Scientist: The target is a head completion nuclease, or possibly one domain of it: MTLPLPSNGKKFKQGIFKPKNLKKYVGQQPIRYLSAWELKFFRWADENPNVVEWASESVIIPYVSPLDHKVHRYYTDGVVAVREGDGVIRKYIIEIKPSAQTVLPVKGKKRMSTMVYETARYAQNQAKWEAARKYAAKHGYEFIILTEKELGV

The starting design is a 66-residue minibinder: QKMTAEEKIEEKALKKRLKMLLNMILKAWKQIGTSKDEKRRARLWARISKLLKQAFKVQKKIEALQ

The two are predicted to dock like this:
């Protein structure tokens, strides 16, 4: 059983990102963004002097999907290494997600079909993020979800 | 457009079951959040998967009546 595909909008902003500071980028090229939110994250990583390295889609994390009990691959949105105020370089695995998808769905006035879909999506995301937190702790990363609140959208 | 009396009774029962399944899924999810025992967490994930499969089947039955 697979997650039904959502219809989430009328168009996606997509393109090729060309960094001003290519030396900091350590991932695959060309660098593709699939949303305006990704583009905003890429610009931040590229332009922030405290970001010493970053990559898009470079960390792949296996997880067991609650939808079919099979191992799937989760491609994270990014990785950044940041020099922080104490002089220590810290590494982060990044997921970009609307804040509404990070909390339990609320029934309210939703159709039952919408509620089933959102519950399945929530469960799948939580399985992915649980695996990501374990992977991050094991490999010297912190796992962080960036929402519209962090990105300013 | 108009369902029979029998179909309306069946639809109501299916909707009640779907609501129950969704509540059970969310309860199991909450229990995962408070558990550090990996065997218990695995059982709870398996339970969520089974309940989701049932919820999709019930939803399909409801859609077939409408």
């Amino acid at each position: 059983m697979t997650l039904p595909l959502p219809s989430n909008g009328k168009k996606f902003k997509q393109g090729i990102f060309k960094p001003k500071n290519l030396k900091k980028y350590v991932g695959q090229q060309p660098i593709r963004y699939l949303s305006a939110w990704e583009l905003k994250f890429f610009r931040w990583a590229d332009e922030n002097p405290n970001v010493v390295e970053w990559a898009s889609e470079s960390v792949i994390i296996p997880y067991v999907s609650p939808l079919d009990h099979k191992v799937h691959r989760y491609y994270t949105d990014g990785v950044v290494a940041v020099r922080e105020g104490d002089g220590v370089i810290r590494k982060y695995i990044i997921e970009i997600k609307p804040s509404a998808q990070t909390v339990l769905p609320v029934k309210g006035k939703k159709r039952m079909s919408t509620m089933v879909y959102e519950t399945a999506r929530y469960a799948q995301n939580q399985a992915k993020w649980e695996a990501a937190r374990k992977y991050a702790a094991k490999h010297g990363y912190e796992f962080i979800i960036l929402t519209e609140k962090e990105l300013g959208v | 457009q108009k369902m029979t009396a029998e179909e309306k009774i069946e639809e109501k029962a299916l909707k009640k079951r779907l609501k129950m399944l969704l509540n059970m899924i969310l309860k199991a999810w909450k229990q995962i959040g408070t558990s550090k025992d990996e065997k218990r967490r695995a059982r709870l994930w398996a339970r969520i998967s089974k309940l989701l499969k049932q919820a999709f089947k019930v939803q399909k039955k409801i859609e077939a009546l409408q």

How does it sit?

Colleague: It has two helices, but no reliable placement on the target. All structures and binding effects here are computed rather than measured.

Scientist: Is I25V in the first helix, with R41M in the second, likely to harm binding?

Colleague: Yes, likely harmful. One side chain shrinks and the other loses its charge, but neither design docks convincingly, so contacts offer no explanation.

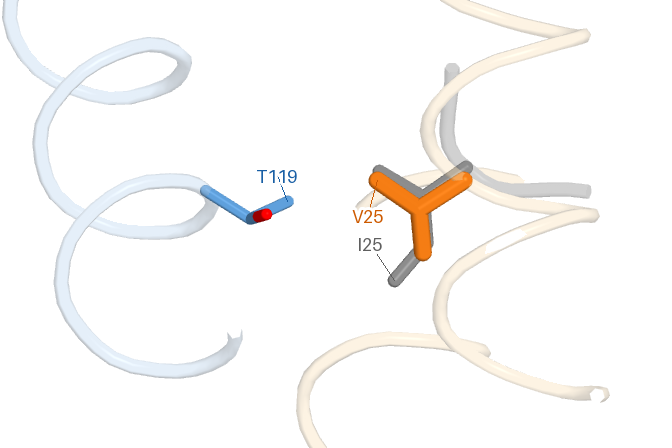
I25V near target Thr119, with old side chains gray, new ones orange and target residues blue. Each close-up shows one of several predicted models, with close polar atoms joined by dashes; a bond that most other predictions lack is treated as absent in the text.

Scientist: Would you expect I25M with S49A, in the second helix, to help?

Colleague: No, it should hinder engagement. The placement stays uncertain, so the cause is unclear. The starting design remains our template.

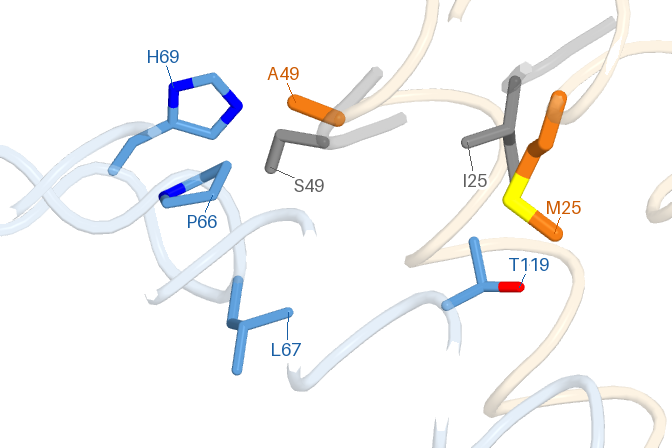
S49A and I25M with target Pro66, Leu67, His69 and Thr119.

Scientist: Which binds more tightly, the template or a candidate with E10R and V58T, one in each helix?

Colleague: Neither; the predictions look equivalent. Neither new residue touches the target consistently, and the template stays.

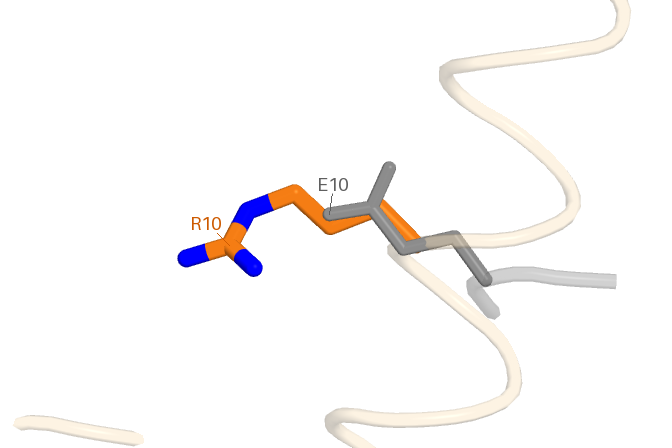
E10R, with no target residue close enough to draw.

Scientist: Is binding lost with K19N and N23D in the first helix?

Colleague: No, a large gain is predicted. The binder now settles into place, with Asn19 hydrogen-bonding to target Lys107 and Asp23 forming a salt bridge to it. Removing a positive charge and adding a negative one plausibly suits that lysine, though the contributions can't be separated. This becomes the template.

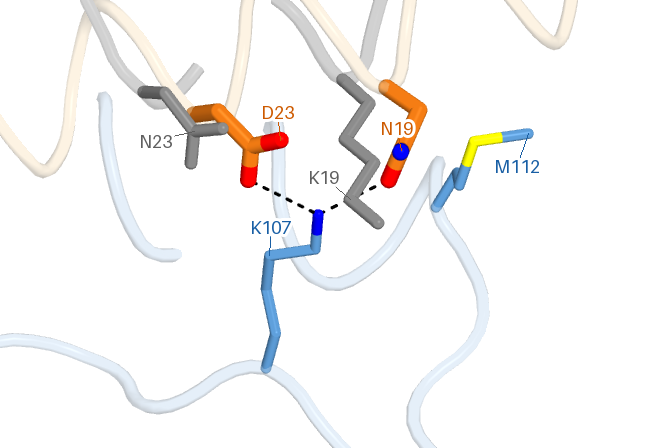
K19N and N23D with target Lys107 and Met112.

Scientist: Is a candidate with K30E and L52V worse at binding?

Colleague: Yes, it's predicted to be worse. Glu30 touches target Leu104 as lysine did, but the shorter Val52 keeps target Ala120 while losing Thr119. Binder Leu22 and Leu26 also lose target Met112 and Met115, respectively, suggesting looser packing.

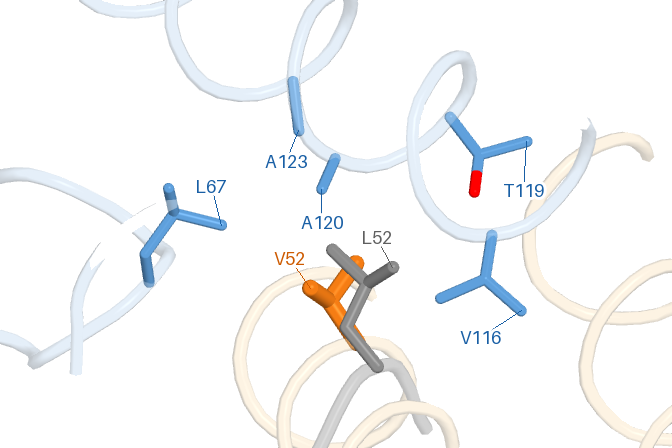
L52V with target Leu67, Val116, Thr119, Ala120 and Ala123.

Scientist: Are R41L and I48R, both in the second helix, likely to be harmful?

Colleague: Yes, likely very harmful, and the placement becomes uncertain again. Leucine cannot replace Arg41's salt bridge to target Glu130. Ile48 only grazes target Ala123, but arginine there could bring a charge against a nonpolar surface. Either might be responsible.

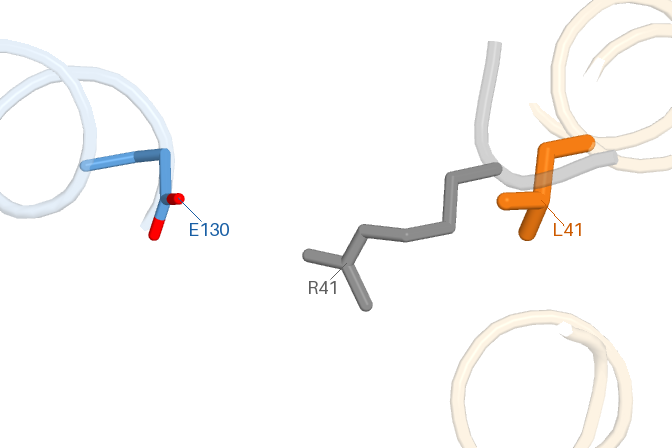
R41L with target Glu130.

Scientist: Would you expect the second-helix changes W45I and Q59Y to help?

Colleague: No, they should hinder engagement severely. Trp45 rests against target Pro66, Ala123, Gln126 and Ala127 and hydrogen-bonds to Glu130, whereas isoleucine makes no lasting contact. Tyr59 touches target Ser113 just as glutamine did. First-helix contacts shift too, but losing the broad ring seems the likelier cause.

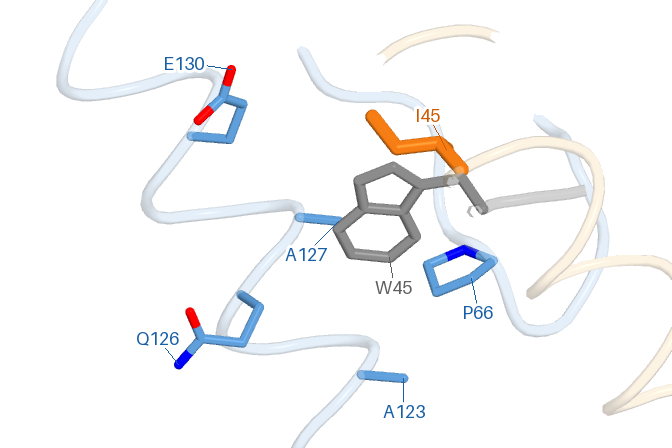
W45I with target Pro66, Ala123, Gln126, Ala127 and Glu130.

Scientist: Which binds more tightly, the template or a candidate with L52F and K53L?

Colleague: The template, by a wide predicted margin. Phe52 adds target Leu67 and Ala123 to leucine's contacts, and Leu53 brushes Leu67, where lysine had no stable partner. But binder Leu26 loses target Lys107 and Met115. The extra bulk may push the binder out of register.

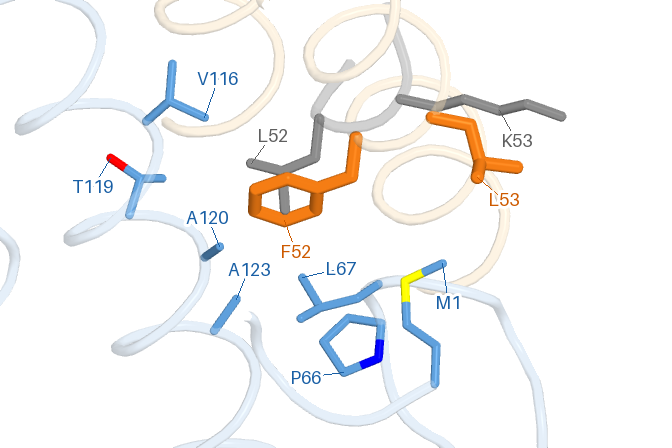
L52F and K53L with target residues including Leu67, Thr119, Ala120 and Ala123.

Scientist: Is binding lost with L18P, in the first helix, and S49G?

Colleague: Yes, predicted binding declines. Pro18 keeps target Met112 but loses Val116, and Gly49 gives up serine's hydrogen bond to the backbone of target Pro66. Binder Asp23's salt bridge also disappears. Proline and glycine both tend to destabilize helices, which may contribute.

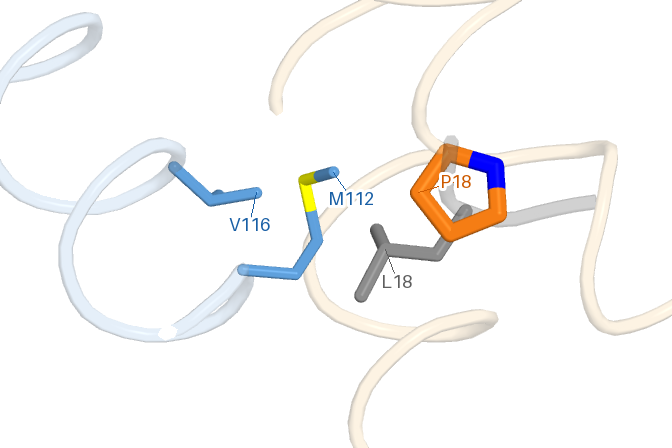
L18P with target Met112 and Val116.

Scientist: Is a candidate with L26I and A55E worse at binding?

Colleague: Yes, far worse in the prediction. Leu26 lies against target Leu104, Lys107 and Met115, while isoleucine retains only Lys107. Alanine at 55 just skims target Val116; glutamate presses against it and hydrogen-bonds to Thr119. That bond may not repay the lost packing and a partly buried charge.

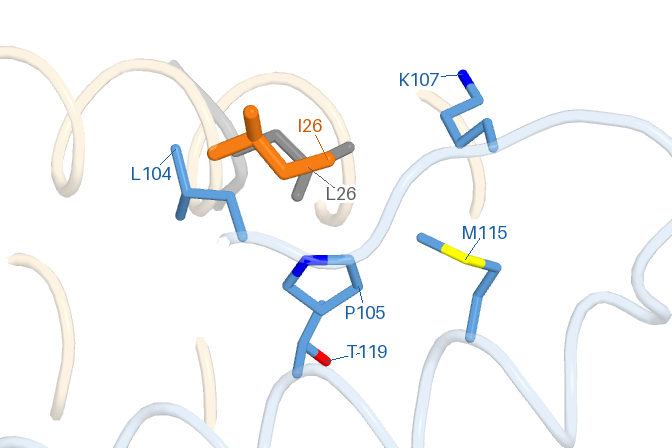
L26I with target Leu104, Pro105, Lys107, Met115 and Thr119.

Scientist: Is L26Y with F56T likely to be harmful?

Colleague: Yes, likely very harmful. Tyr26 hydrogen-bonds to the backbone of target Pro105 but abandons Leu104 and Met115. Phe56 covers target Val116 and Ala120, whereas threonine scarcely reaches Val116. Binder Asn19 also loses its hydrogen bond. Poorer nonpolar coverage on both helices is a plausible cause.

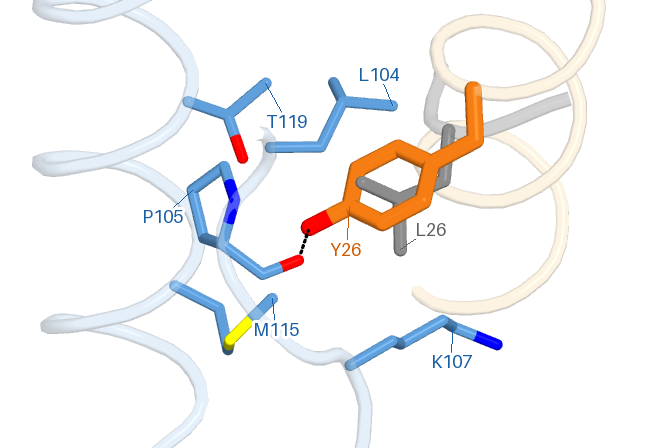
L26Y with target Leu104, Pro105, Lys107, Met115 and Thr119.

Scientist: Would you expect A5P and W29L, both in the first helix, to help?

Colleague: Yes, they should help greatly. Position 5 stays clear of the target with either residue. Leu29 keeps tryptophan's contacts with target Leu104, Tyr122 and Ala123, dropping Gln126. Binder Leu22 and Ile25 now reach target Thr119, while binder Leu52 trades Thr119 for Pro66. The smaller side chain may let the helix nestle closer, though proline could contribute. This is the new template.

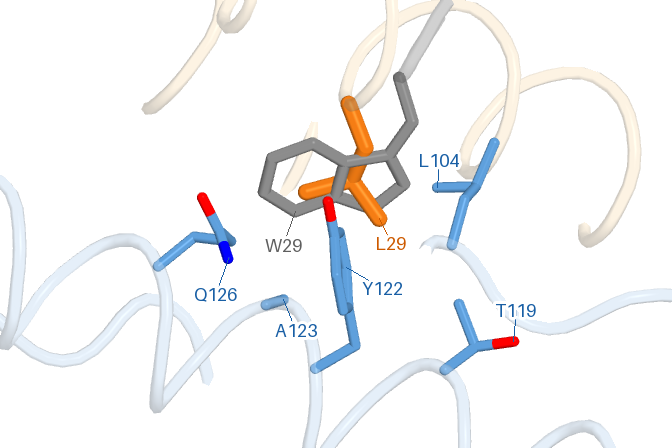
W29L with target Leu104, Thr119, Tyr122, Ala123 and Gln126.

Scientist: Which binds more tightly, that template or a candidate with L29F and L52Y?

Colleague: The template, by far, according to the prediction. Phe29 keeps leucine's partners, and Tyr52 adds hydrogen bonds to target Thr119 and the backbone at Thr119 and Ala120. Yet binder Leu22 and Ile25 lose Thr119, and binder Phe56 loses Ala120. As with L52F, a ring at 52 may crowd out other packing.

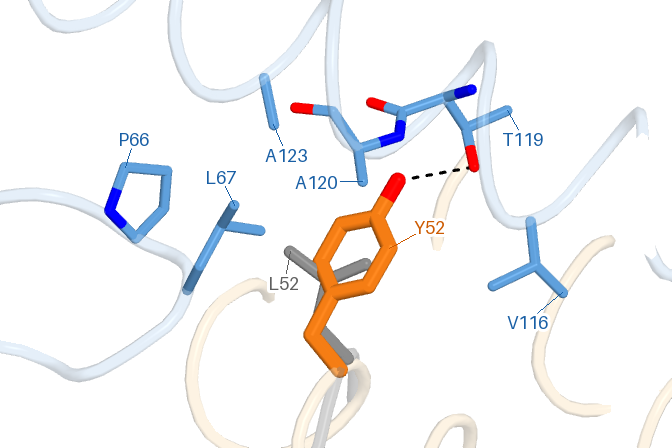
L52Y with target residues including Leu67, Thr119, Ala120 and Ala123.

Scientist: Is binding lost with S49W and Q59T?

Colleague: No, it's predicted to be preserved. Trp49 gives up the hydrogen bond to target Pro66 but spreads along that loop to Asp68 and His69. Thr59 has less contact with target Val116 than glutamine. The gains and losses may cancel, and the template stays.

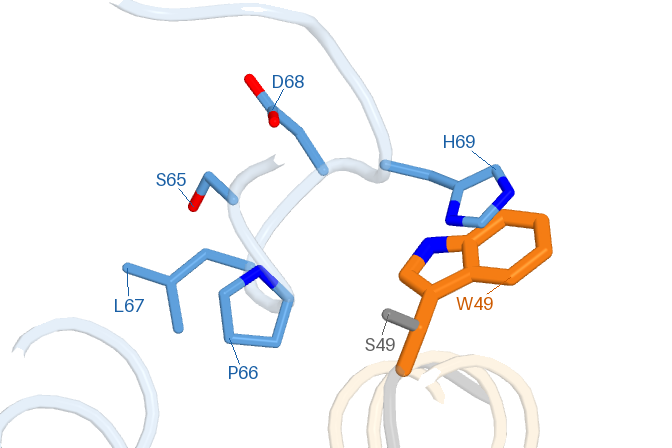
S49W with target Ser65, Pro66, Leu67, Asp68 and His69.

Scientist: Is a candidate with L29G and W45V worse at binding?

Colleague: Yes, it's predicted to be far worse. Gly29 replaces leucine's packing with a backbone hydrogen bond to target Tyr122. Of tryptophan's partners, Val45 keeps only target Ala127. Binder Arg41 also ends up near the like-charged target Arg133. Both changes probably leave gaps.

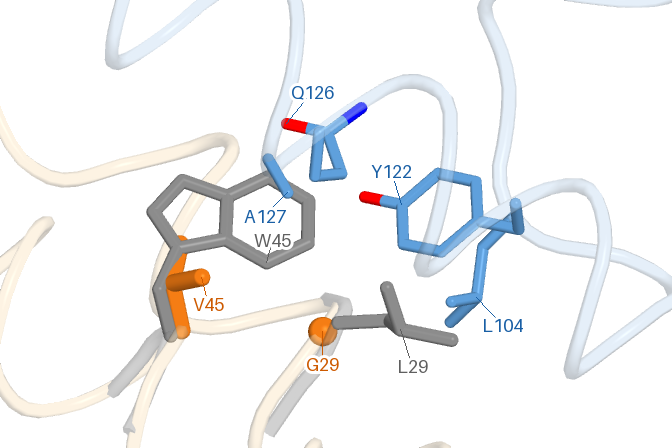
W45V and L29G with target Leu104, Tyr122, Gln126 and Ala127, the old binder laid onto the new pose.

Scientist: Is I32V, in the first helix, with S49H likely to be harmful?

Colleague: No, likely neutral. Either residue at 32 only grazes target Glu130. His49 keeps serine's hydrogen bond to target Pro66 and extends to Asp68 and His69, without evident benefit. The template stays.

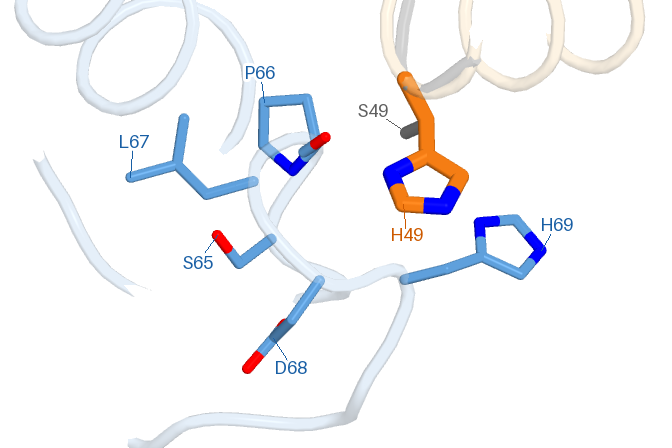
S49H with target Ser65, Pro66, Leu67, Asp68 and His69.

Scientist: Which design is best overall?

Colleague: The one carrying A5P, K19N, N23D and W29L, with a confidently modelled interface and far better predicted binding than the start: QKMTPEEKIEEKALKKRLNMLLDMILKALKQIGTSKDEKRRARLWARISKLLKQAFKVQKKIEALQ

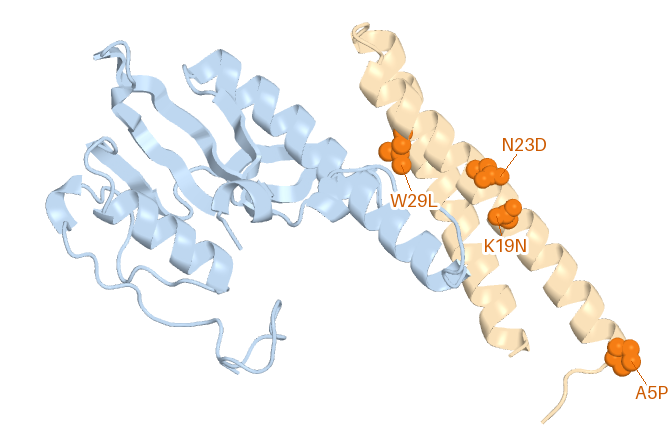
The final complex, target pale blue and binder pale orange, with changed side chains as orange spheres.

Scientist: What does this target want from a binder?

Colleague: The predictions favor a nonpolar core with polar anchors at its edges. On the binder's first helix, Leu18, Leu22, Ile25, Leu26 and Leu29 cover the target from Leu104 to Ala123, while Asn19 and an acidic Asp23 hold target Lys107.

On the second helix, they favor a basic Arg41 facing target Glu130, a broad Trp45 spanning target Pro66 and the helix around Ala127, a medium-sized Leu52, and Phe56 over target Val116 and Ala120. Binder Glu38 pairs with target Lys134, although it also sits near Glu130. Position 49 tolerates serine, histidine or tryptophan against the target's Pro66 loop.

Since the changes come in pairs, individual lessons are inferences. Still, the predictions discourage shrinking binder positions 45 and 56, putting rings at 52, replacing Leu26, adding charges to the core, and placing proline or glycine mid-helix. An extra hydrogen bond seems a poor trade when it costs the surrounding packing.